# Refining a nanobody against the ACB domain-containing protein from Pleosporineae

Target, the ACB domain-containing protein (possibly one domain of a longer chain): MPGAKYTETYKKVSAMGEKLKAAGKQGPSNDEQLHLYAYAKVAEGKDFSEAKKPGMFDLAGKAKYNKWKEVVEANTSAKEAEDKYVELGEQLLAKHDN

Starting binder, a nanobody, with residues numbered sequentially along the chain: QVQLQESGGGLEQPGGSLRLSCATSGVLSRFLNVGWYRQAPGKQRELVATFRRGLPTYYADFVEGRFTISRDNAKNTVYLQMNGLRPEDTAVYYCHAQNLFFLGDGSDNYWGQGTQVTVSS

Co-folded model of the target and the binder:
Amino acid sequence: MPGAKYTETYKKVSAMGEKLKAAGKQGPSNDEQLHLYAYAKVAEGKDFSEAKKPGMFDLAGKAKYNKWKEVVEANTSAKEAEDKYVELGEQLLAKHDN
Amino acid sequence: QVQLQESGGGLEQPGGSLRLSCATSGVLSRFLNVGWYRQAPGKQRELVATFRRGLPTYYADFVEGRFTISRDNAKNTVYLQMNGLRPEDTAVYYCHAQNLFFLGDGSDNYWGQGTQVTVSS
């Protein structure tokens, strides 16, 4: 189970994302967003072998699938993924949650 | 929120040309993809052409070299130059952009209201 710091950061980043979307702002870069996605999947213990393969024209889904695969193939542990998520999430909150 | 606005549709004769424009309120170069779909009456919406981040530009097979997608990043505008129009190109053409929604399994998809292209025989 992910720790309290991860859970708190995830909630804050989620709220920031909704505020940015409502304001029509694009916010973090695609690469930053993909890393948050992939680290969250690994931190929460999601099994990549059960990942839904994206359809031919689902470019966002393909980008997410490929980033998750990359993080798994780097042998990233759940604890390491938690730490990386928190580090990146806090940087993005400082930059975009104003 | 990101807004897409199409223009340039209308009536044409077979073999004619139209240029569609899509103005975006977002930064064009930051989308994962941006391009054009169409939907003819009674048919499913289908991809016509799209810019794809990190991949070659995509054109559907039915385009057969007749349409060209282009963009002006300074104006945040995407264009579809349609040449050699045929009656089967008659459809509502939609501008589409896709971005990541970084907190879920979904994605942000933005659609314009559509512009009608009619090619009369």
């Amino acid at each position: 189970m992910p720790g309290a710091k991860y859970t708190e950061t995830y909630k804050k980043v989620s709220a920031m994302g909704e505020k940015l979307k409502a304001a029509g702002k694009q916010g973090p870069s695609n690469d930053e967003q993909l890393h948050l996605y992939a680290y969250a999947k690994v931190a929460e213990g999601k099994d990549f072998s059960e990942a839904k393969k994206p359809g031919m024209f689902d470019l966002a889904g393909k980008a997410k699938y490929n980033k998750w695969k990359e993080v798994v193939e780097a042998n990233t542990s759940a604890k390491e993924a938690e730490d990386k998520y928190v580090e990146l999430g806090e940087q993005l909150l400082a930059k975009h949650d104003n | 929120q990101v807004q897409l606005q199409e223009s340039g549709g209308g009536l044409e004769q077979p073999g004619g040309s139209l240029r569609l424009s899509c103005a975006t309120s977002g930064v064009l170069s930051r989308f994962l993809n941006v391009g054009w779909y169409r939907q003819a009456p009674g048919k499913q919406r289908e991809l016509v052409a799209t810019f794809r981040r990190g991949l070659p530009t995509y054109y559907a097979d039915f385009v057969e070299g007749r349409f060209t997608i282009s963009r002006d990043n300074a104006k945040n505008t995407v264009y579809l130059q349609m040449n050699g129009l045929r009656p089967e190109d008659t459809a509502v053409y939609y501008c589409h952009a896709q971005n990541l929604f970084f907190l879920g399994d979904g994605s942000d998809n933005y659609w314009g209201q559509g512009t009608q292209v009619t090619v009369s025989s």

Every structure and every outcome below was computed, not measured, so experiments might tell a different story.

## Step 1: Leu103Val

Leu103Val, in CDR3, was predicted to be strongly advantageous, and it became the baseline. The starting design had no reliably placed complex, so there are no earlier contacts to compare. With the change, the model settled on a binding position in which Val103 lay against the target's Ser14. A smaller side chain may suit this spot better, although one contact cannot account for so large a gain.

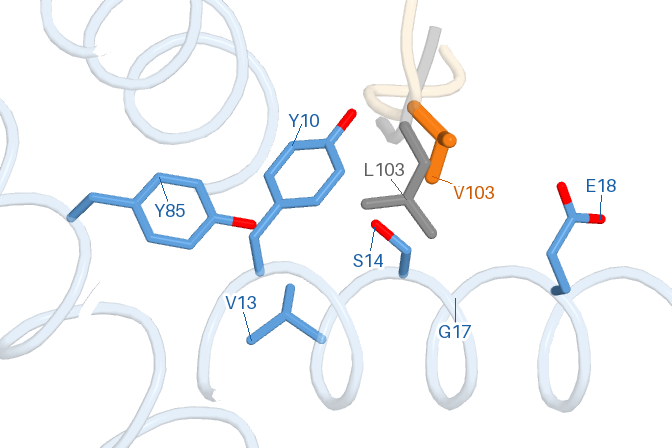
Close-up of Leu103Val, with the old side chain in gray, the new one in orange and target residues including Tyr10, Val13, Ser14 and Gly17 in blue. Only one of the repeated predictions is pictured each time, with dashes for its possible hydrogen bonds; a bond that most other predictions lack is treated as absent in the text.

## Step 2: Arg52Gln + Gln98Lys

This pair, one change in CDR2 and one in CDR3, was predicted to be strongly damaging, so the baseline stayed as it was. There, Arg52 rested on the target's Leu59. The side chain of Gln98 hydrogen-bonded to the target's Asp58 and to the backbone of its Leu59 and Ala60, while also touching Asp58 and Ala60. With both changes, the model no longer placed the binder reliably. Lysine's charged chain probably cannot replace glutamine's neutral amide in that network, but the pair does not show which change did the harm.

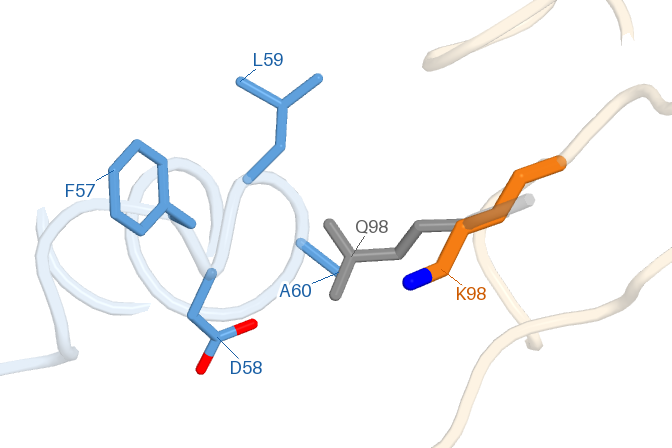
Close-up of Gln98Lys, with the target's Phe57, Asp58, Leu59 and Ala60.

## Step 3: Asn33Gly

Asn33Gly, in CDR1, was predicted to be advantageous and became the new baseline. The Asn33 side chain had hydrogen-bonded to the backbone of the target's Phe57 and lain against Leu59; Gly33 only grazed Leu59. Meanwhile, the binder's Gln98 gave up its bond to Asp58 and its packing against Ala60, but gained a hydrogen bond to the Phe57 backbone and contact with Leu59. Removing the Asn33 side chain may have made room for Gln98 to take over its role.

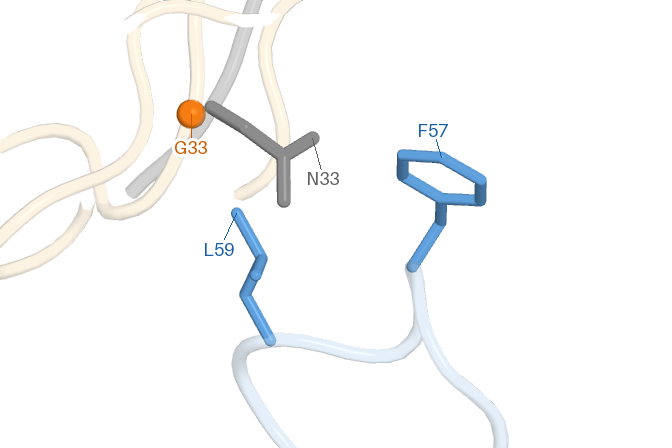
Close-up of Asn33Gly, with the target's Phe57 and Leu59.

## Step 4: Gln98Glu

Gln98Glu was predicted to be strongly damaging, and the baseline was kept. Gln98 now hydrogen-bonded through its side chain to the backbone of the target's Phe57, Leu59 and Ala60, and packed against Leu59. With Glu98, no dependable complex was found. Glutamate is almost the same size as glutamine, so the likely problem is its negative charge, close to the target's own acidic Asp58.

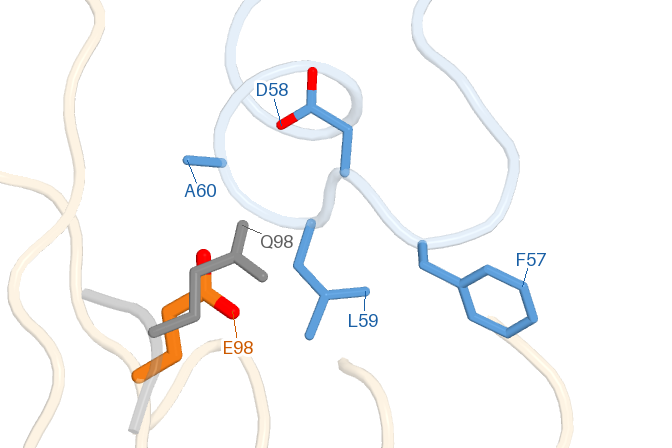
Close-up of Gln98Glu, with the target's Phe57, Asp58, Leu59 and Ala60.

## Step 5: Val27Asn + Gln98Tyr

Together, these CDR1 and CDR3 changes were predicted to be strongly damaging, leaving the baseline in place. Val27 had contributed a hydrogen bond from its backbone to the target's Gln26, and Gln98 its bonds to the 57–60 stretch. Neither set of contacts could be recovered, because the modelled position became unreliable. Tyrosine is bulky and lacks the amide, which may be part of the reason, but Val27Asn could also have contributed.

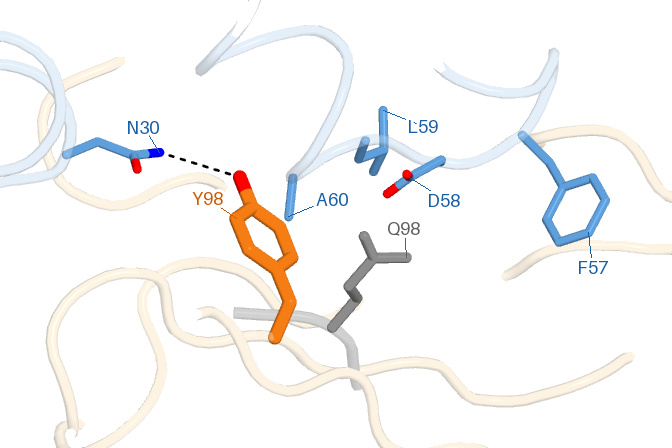
Close-up of Gln98Tyr, with the target's Asn30, Phe57, Asp58, Leu59 and Ala60.

## Step 6: Leu100Asn

Leu100Asn, in CDR3, was predicted to be strongly damaging, so it was not carried forward. Leu100 sat among the target's Asn30, Gln33, Leu34, Ala60 and Lys64, a broad set of contacts for one side chain. With Asn100, the model lost its grip on where the binder sits. The two side chains are similar in size, so the likely cost is swapping a greasy group for a polar one.

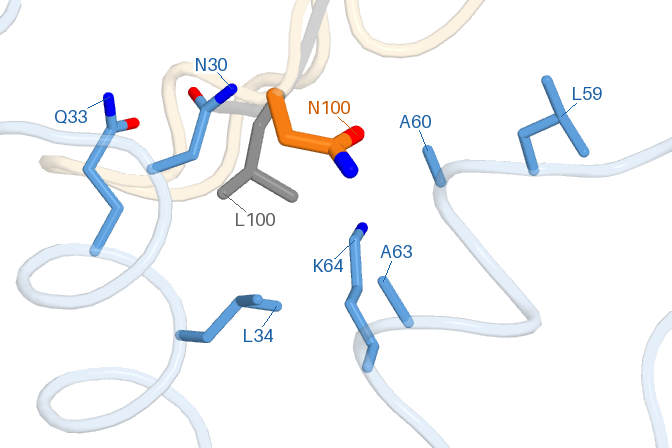
Close-up of Leu100Asn, with target residues including Asn30, Gln33, Leu34, Ala60 and Lys64.

## Step 7: Arg52Glu

Arg52Glu, in CDR2, was predicted to be damaging, and the baseline did not move. Arg52 had lain across the target's Phe57 and Leu59; Glu52 kept only Leu59. Farther away, the binder's Gln1, Val27 and Arg30 lost hydrogen bonds to the target's Ala22 and Gln26. Glutamate's shorter chain probably covers less of this surface.

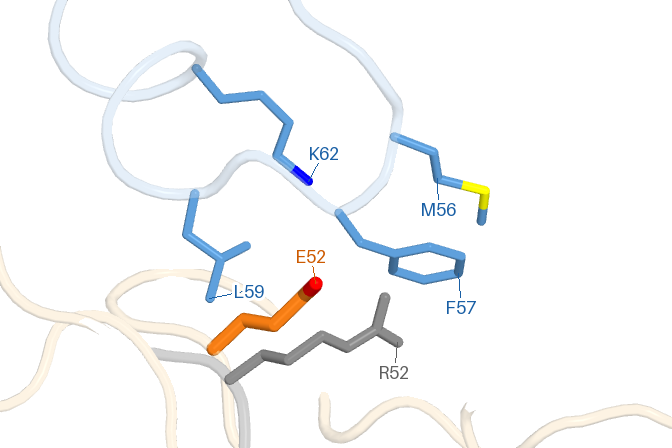
Close-up of Arg52Glu, with the target's Met56, Phe57, Leu59 and Lys62.

## Step 8: Phe102Val

Phe102Val, in CDR3, was predicted to be strongly damaging and was dropped. Phe102 had filled a patch formed by the target's Val13, Gly17, Gln33 and Leu36, whereas Val102 reached only Gln33. The binder's Asp108 gained a salt bridge to the target's Lys64 and contact with Ala60, but the hydrogen bonds from Gln1, Val27 and Arg30 to Ala22 and Gln26 disappeared. Valine is probably too small to fill the space left by the ring.

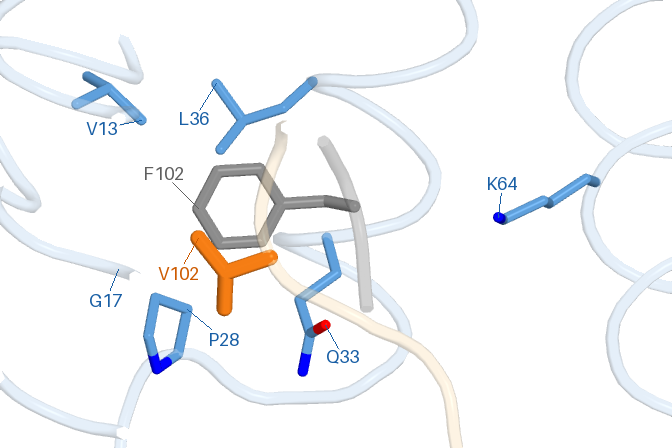
Close-up of Phe102Val, with the target's Val13, Gly17, Pro28, Gln33, Leu36 and Lys64.

## Step 9: Val27Thr + Arg52Ile

This CDR1 and CDR2 pair was predicted to be strongly damaging, so the baseline held. The whole binder shifted. Thr27 lost the backbone hydrogen bond to the target's Gln26 and held no lasting contact, while Ile52 kept Leu59 but not Phe57. Leu32 and Thr50 of the binder picked up new packing, yet Gln1 and Arg30 lost bonds to Ala22 and Gln26. Isoleucine's shorter reach may matter, but the two changes cannot be separated.

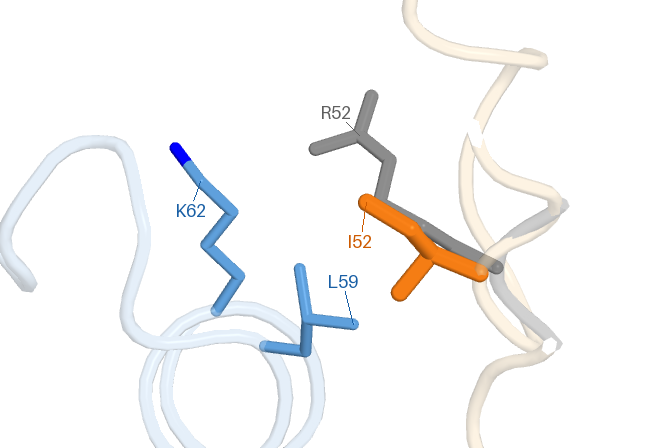
Close-up of Arg52Ile, the old binder laid onto the new pose, with the target's Leu59 and Lys62.

## Step 10: Arg30Asp

Arg30Asp, in CDR1, was predicted to be damaging, and the baseline remained. The Arg30 side chain had hydrogen-bonded to the backbone of the target's Gln26, Gly27 and Pro28. Asp30 turned instead to Ser29, Asn30 and Asp31 as the binder shifted. It formed several hydrogen bonds there, and the binder's Arg53 gained a salt bridge to Asp31, but Gln1, Val27 and Leu47 lost contacts. Aspartate is probably too short to span the 26–28 loop as arginine did.

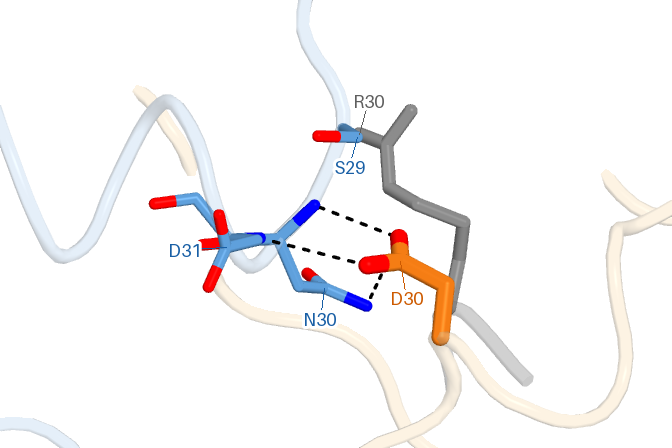
Close-up of Arg30Asp, the old binder laid onto the new pose, with the target's Ser29, Asn30 and Asp31.

## Step 11: Arg30Trp + Asn99Glu

These changes in CDR1 and CDR3 were predicted to be strongly damaging together, and neither was kept. Trp30 lay over the target's Gly24, Lys25 and Gln26 but made none of Arg30's hydrogen bonds. Asn99 had been only a light contact, and Glu99 was lighter still. Gln98 also lost its bond to the Phe57 backbone. Tryptophan offers surface but cannot match arginine's hydrogen bonding, a plausible part of the loss, though Asn99Glu may share the blame.

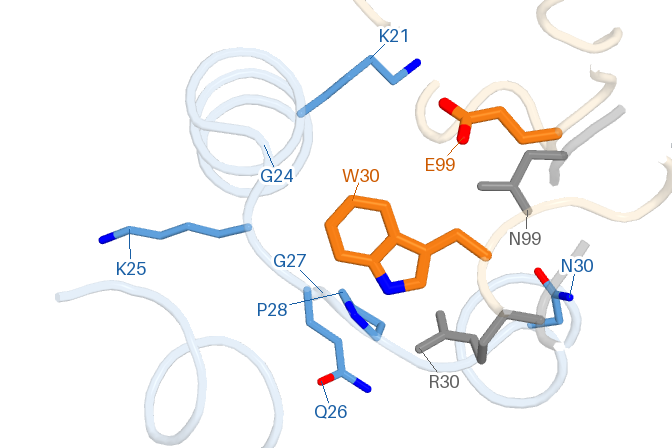
Close-up of Arg30Trp and Asn99Glu, with target residues including Gly24, Lys25, Gln26 and Asn30.

## Step 12: Arg30Asn + Val103Ile

This pair was predicted to be strongly damaging, so the baseline carried on unchanged. Asn30 kept the backbone hydrogen bond to the target's Asn30 but lost every side-chain bond to the 26–28 loop. Ile103 still rested on Ser14, as Val103 had. Phe101 lost its backbone bond to the target's Lys64. The shorter side chain at position 30 could explain some of this, but the larger one at 103 cannot be ruled out.

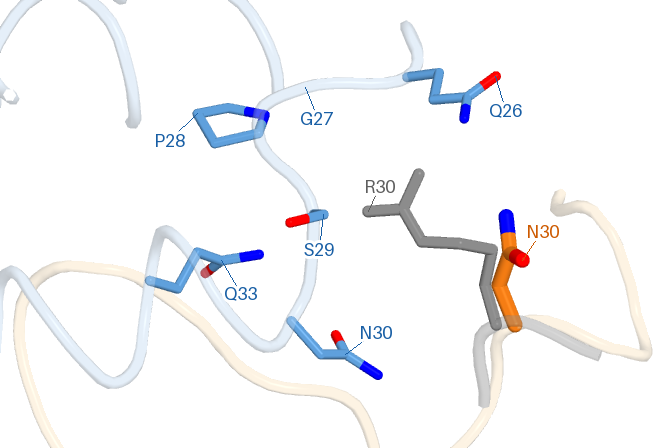
Close-up of Arg30Asn, with the target's Gln26, Gly27, Pro28, Ser29, Asn30 and Gln33.

## Step 13: Arg30Tyr + Gln98Leu

Changing these CDR1 and CDR3 positions together was predicted to be strongly damaging, and the baseline stood. Arg30 and Gln98 had each hydrogen-bonded through their side chains to target backbone, one at the 26–28 loop and the other at 57–60. The variant had no trustworthy placement. Leucine cannot hydrogen-bond through its side chain, a likely handicap at position 98, although the separate effects remain unknown.

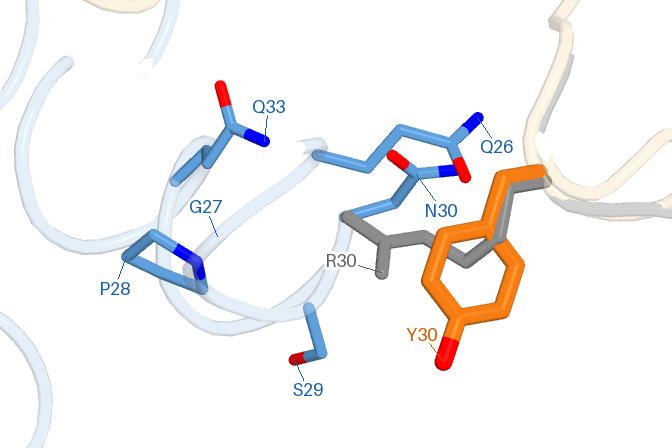
Close-up of Arg30Tyr, the variant laid onto the earlier design's pose, with the target's Gln26, Gly27, Pro28, Ser29, Asn30 and Gln33.

## Step 14: Val103Phe

Val103Phe was predicted to be damaging, and Val103 was retained. Phe103 actually touched more of the target, namely Val13, Gly17, Pro28, Gln33 and Leu36, but it left Ser14. Hydrogen bonds from Gln1, Val27 and Arg30 to Ala22 and Gln26 were lost. Much of the new contact area is where the binder's Phe102 already sits, so a second large ring may crowd it.

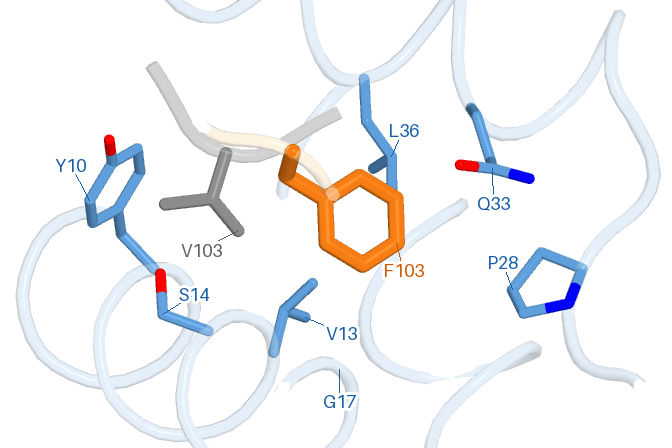
Close-up of Val103Phe, with target residues including Val13, Ser14, Gly17, Pro28 and Leu36.

## Step 15: Phe102Pro

Phe102Pro was predicted to be strongly damaging, so the baseline was unchanged. The contacts with the target's Val13, Gly17 and Leu36 vanished, leaving Pro102 brushing Lys21 and Gln33. The backbone bond from Gln1 moved from Ala22 to Lys21, and the bonds from Val27 and Arg30 to Gln26 were lost. Proline has no aromatic ring to cover the patch, which probably explains much of the result.

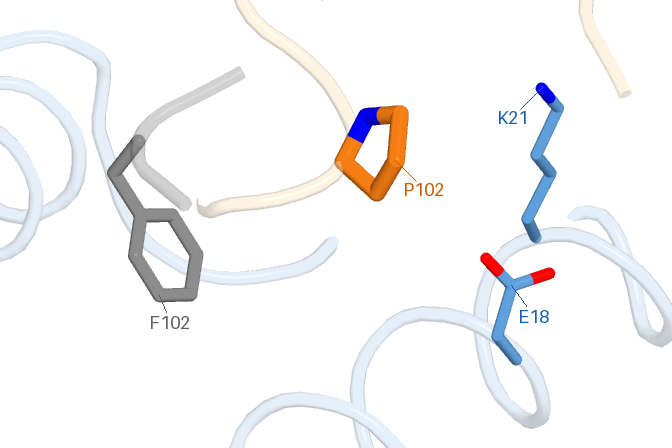
Close-up of Phe102Pro, the old binder laid onto the new pose, with the target's Glu18 and Lys21.

## Step 16: Phe102Tyr

Phe102Tyr was predicted to be strongly damaging and went no further. Tyr102 kept Gly17 and Gln33, added Leu20, Lys21 and Pro28, and hydrogen-bonded through its side chain to the Gly27 backbone. It lost Val13 and Leu36, however, along with the familiar bonds from Gln1, Val27 and Arg30. The added hydroxyl is probably unwelcome beside those greasy residues.

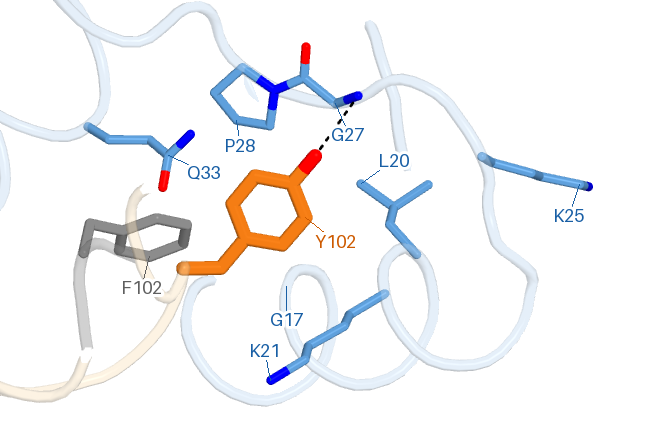
Close-up of Phe102Tyr, with target residues including Gly17, Leu20, Lys21, Gly27 and Gln33.

## Step 17: Val27Leu + Arg53His

This CDR1 and CDR2 pair was predicted to be damaging, and the baseline persisted. The local contacts hardly changed: Leu27 kept the backbone bond to the target's Gln26, and His53, like Arg53, only skimmed Asn30. The losses lay elsewhere, in bonds from Gln1 and Arg30 and in Phe102's contact with Leu36. Nothing at the two changed positions clearly explains the result.

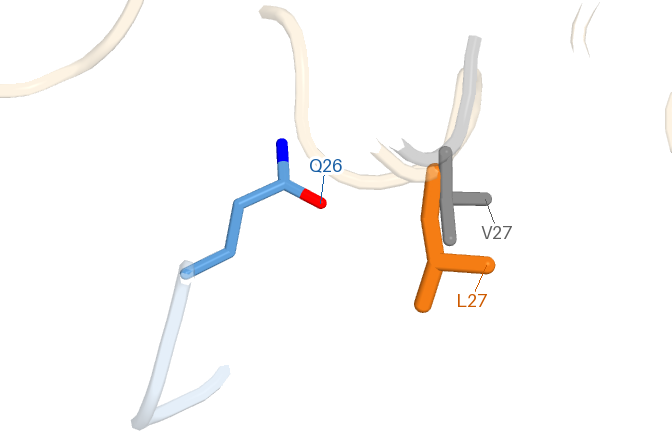
Close-up of Val27Leu, with the target's Gln26.

## Step 18: Phe101Ala + Ser107Gly

These two CDR3 changes were predicted to be strongly advantageous together, and they were carried forward. Phe101 had packed against the target's Gly17, Glu18 and Lys21; Ala101 gave that up but kept the backbone hydrogen bond to Lys64. Ser107 had lightly touched Asp58 and Ala60, and Gly107 touched only Ala60. Since direct contact decreased, the contacts do not explain the gain. Smaller side chains may let the loop settle more easily, but the credit cannot be divided.

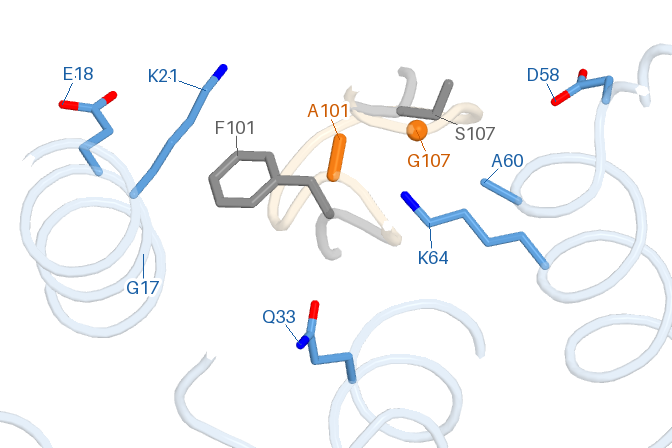
Close-up of Phe101Ala and Ser107Gly, with target residues including Gly17, Glu18, Lys21, Asp58 and Lys64.

## The final design

The design from this last step was the overall best. It combines Leu103Val, Asn33Gly, Phe101Ala and Ser107Gly, and was predicted to be far better than the starting binder.

Final binder: QVQLQESGGGLEQPGGSLRLSCATSGVLSRFLGVGWYRQAPGKQRELVATFRRGLPTYYADFVEGRFTISRDNAKNTVYLQMNGLRPEDTAVYYCHAQNLAFVGDGGDNYWGQGTQVTVSS

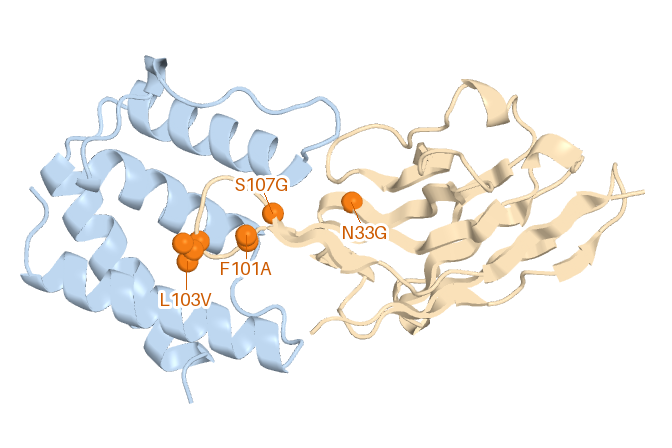
The whole final complex, with the target in pale blue, the binder in pale orange and the side chains that differ from the start as orange spheres.

## What this target wants from a binder

The predictions favor a CDR3 that presents greasy side chains to the target's helices. Position 102 wants phenylalanine, set among Val13, Met16, Gly17, Pro28, Gln33 and Leu36 in the final model. Valine, proline and tyrosine each failed there alone, so both the ring and its lack of polarity seem to matter. Position 100 wants leucine, and asparagine was a poor substitute. Position 103 favors compact valine against Ser14: leucine and phenylalanine each fared worse, while isoleucine was tried only alongside another change.

Around these sit the polar anchors. Position 98 favors glutamine, whose neutral side chain bonds to the backbone of Phe57, Leu59 and Ala60. Glutamate failed alone; lysine, tyrosine and leucine failed only in pairs, so the evidence against them is weaker. Position 30 favors arginine, which reaches the backbone of Gln26, Gly27 and Pro28. Aspartate was worse alone, and tryptophan, asparagine and tyrosine were in losing pairs. Arginine at 52 is also favored over glutamate, with glutamine and isoleucine less clearly judged.

Bulk is not always useful. Glycine at 33 was favored over asparagine, and alanine at 101 with glycine at 107 helped as a pair, despite making fewer contacts. The final model also shows Asp105 paired with the target's Lys41 and Asp108 with its Lys21. Neither was varied, so keeping them is sensible but untested. The predictions therefore favor keeping Phe102, Leu100, Gln98 and Arg30, avoiding charge at 98 and polarity at 100 and 102, and not judging a change by its number of contacts alone.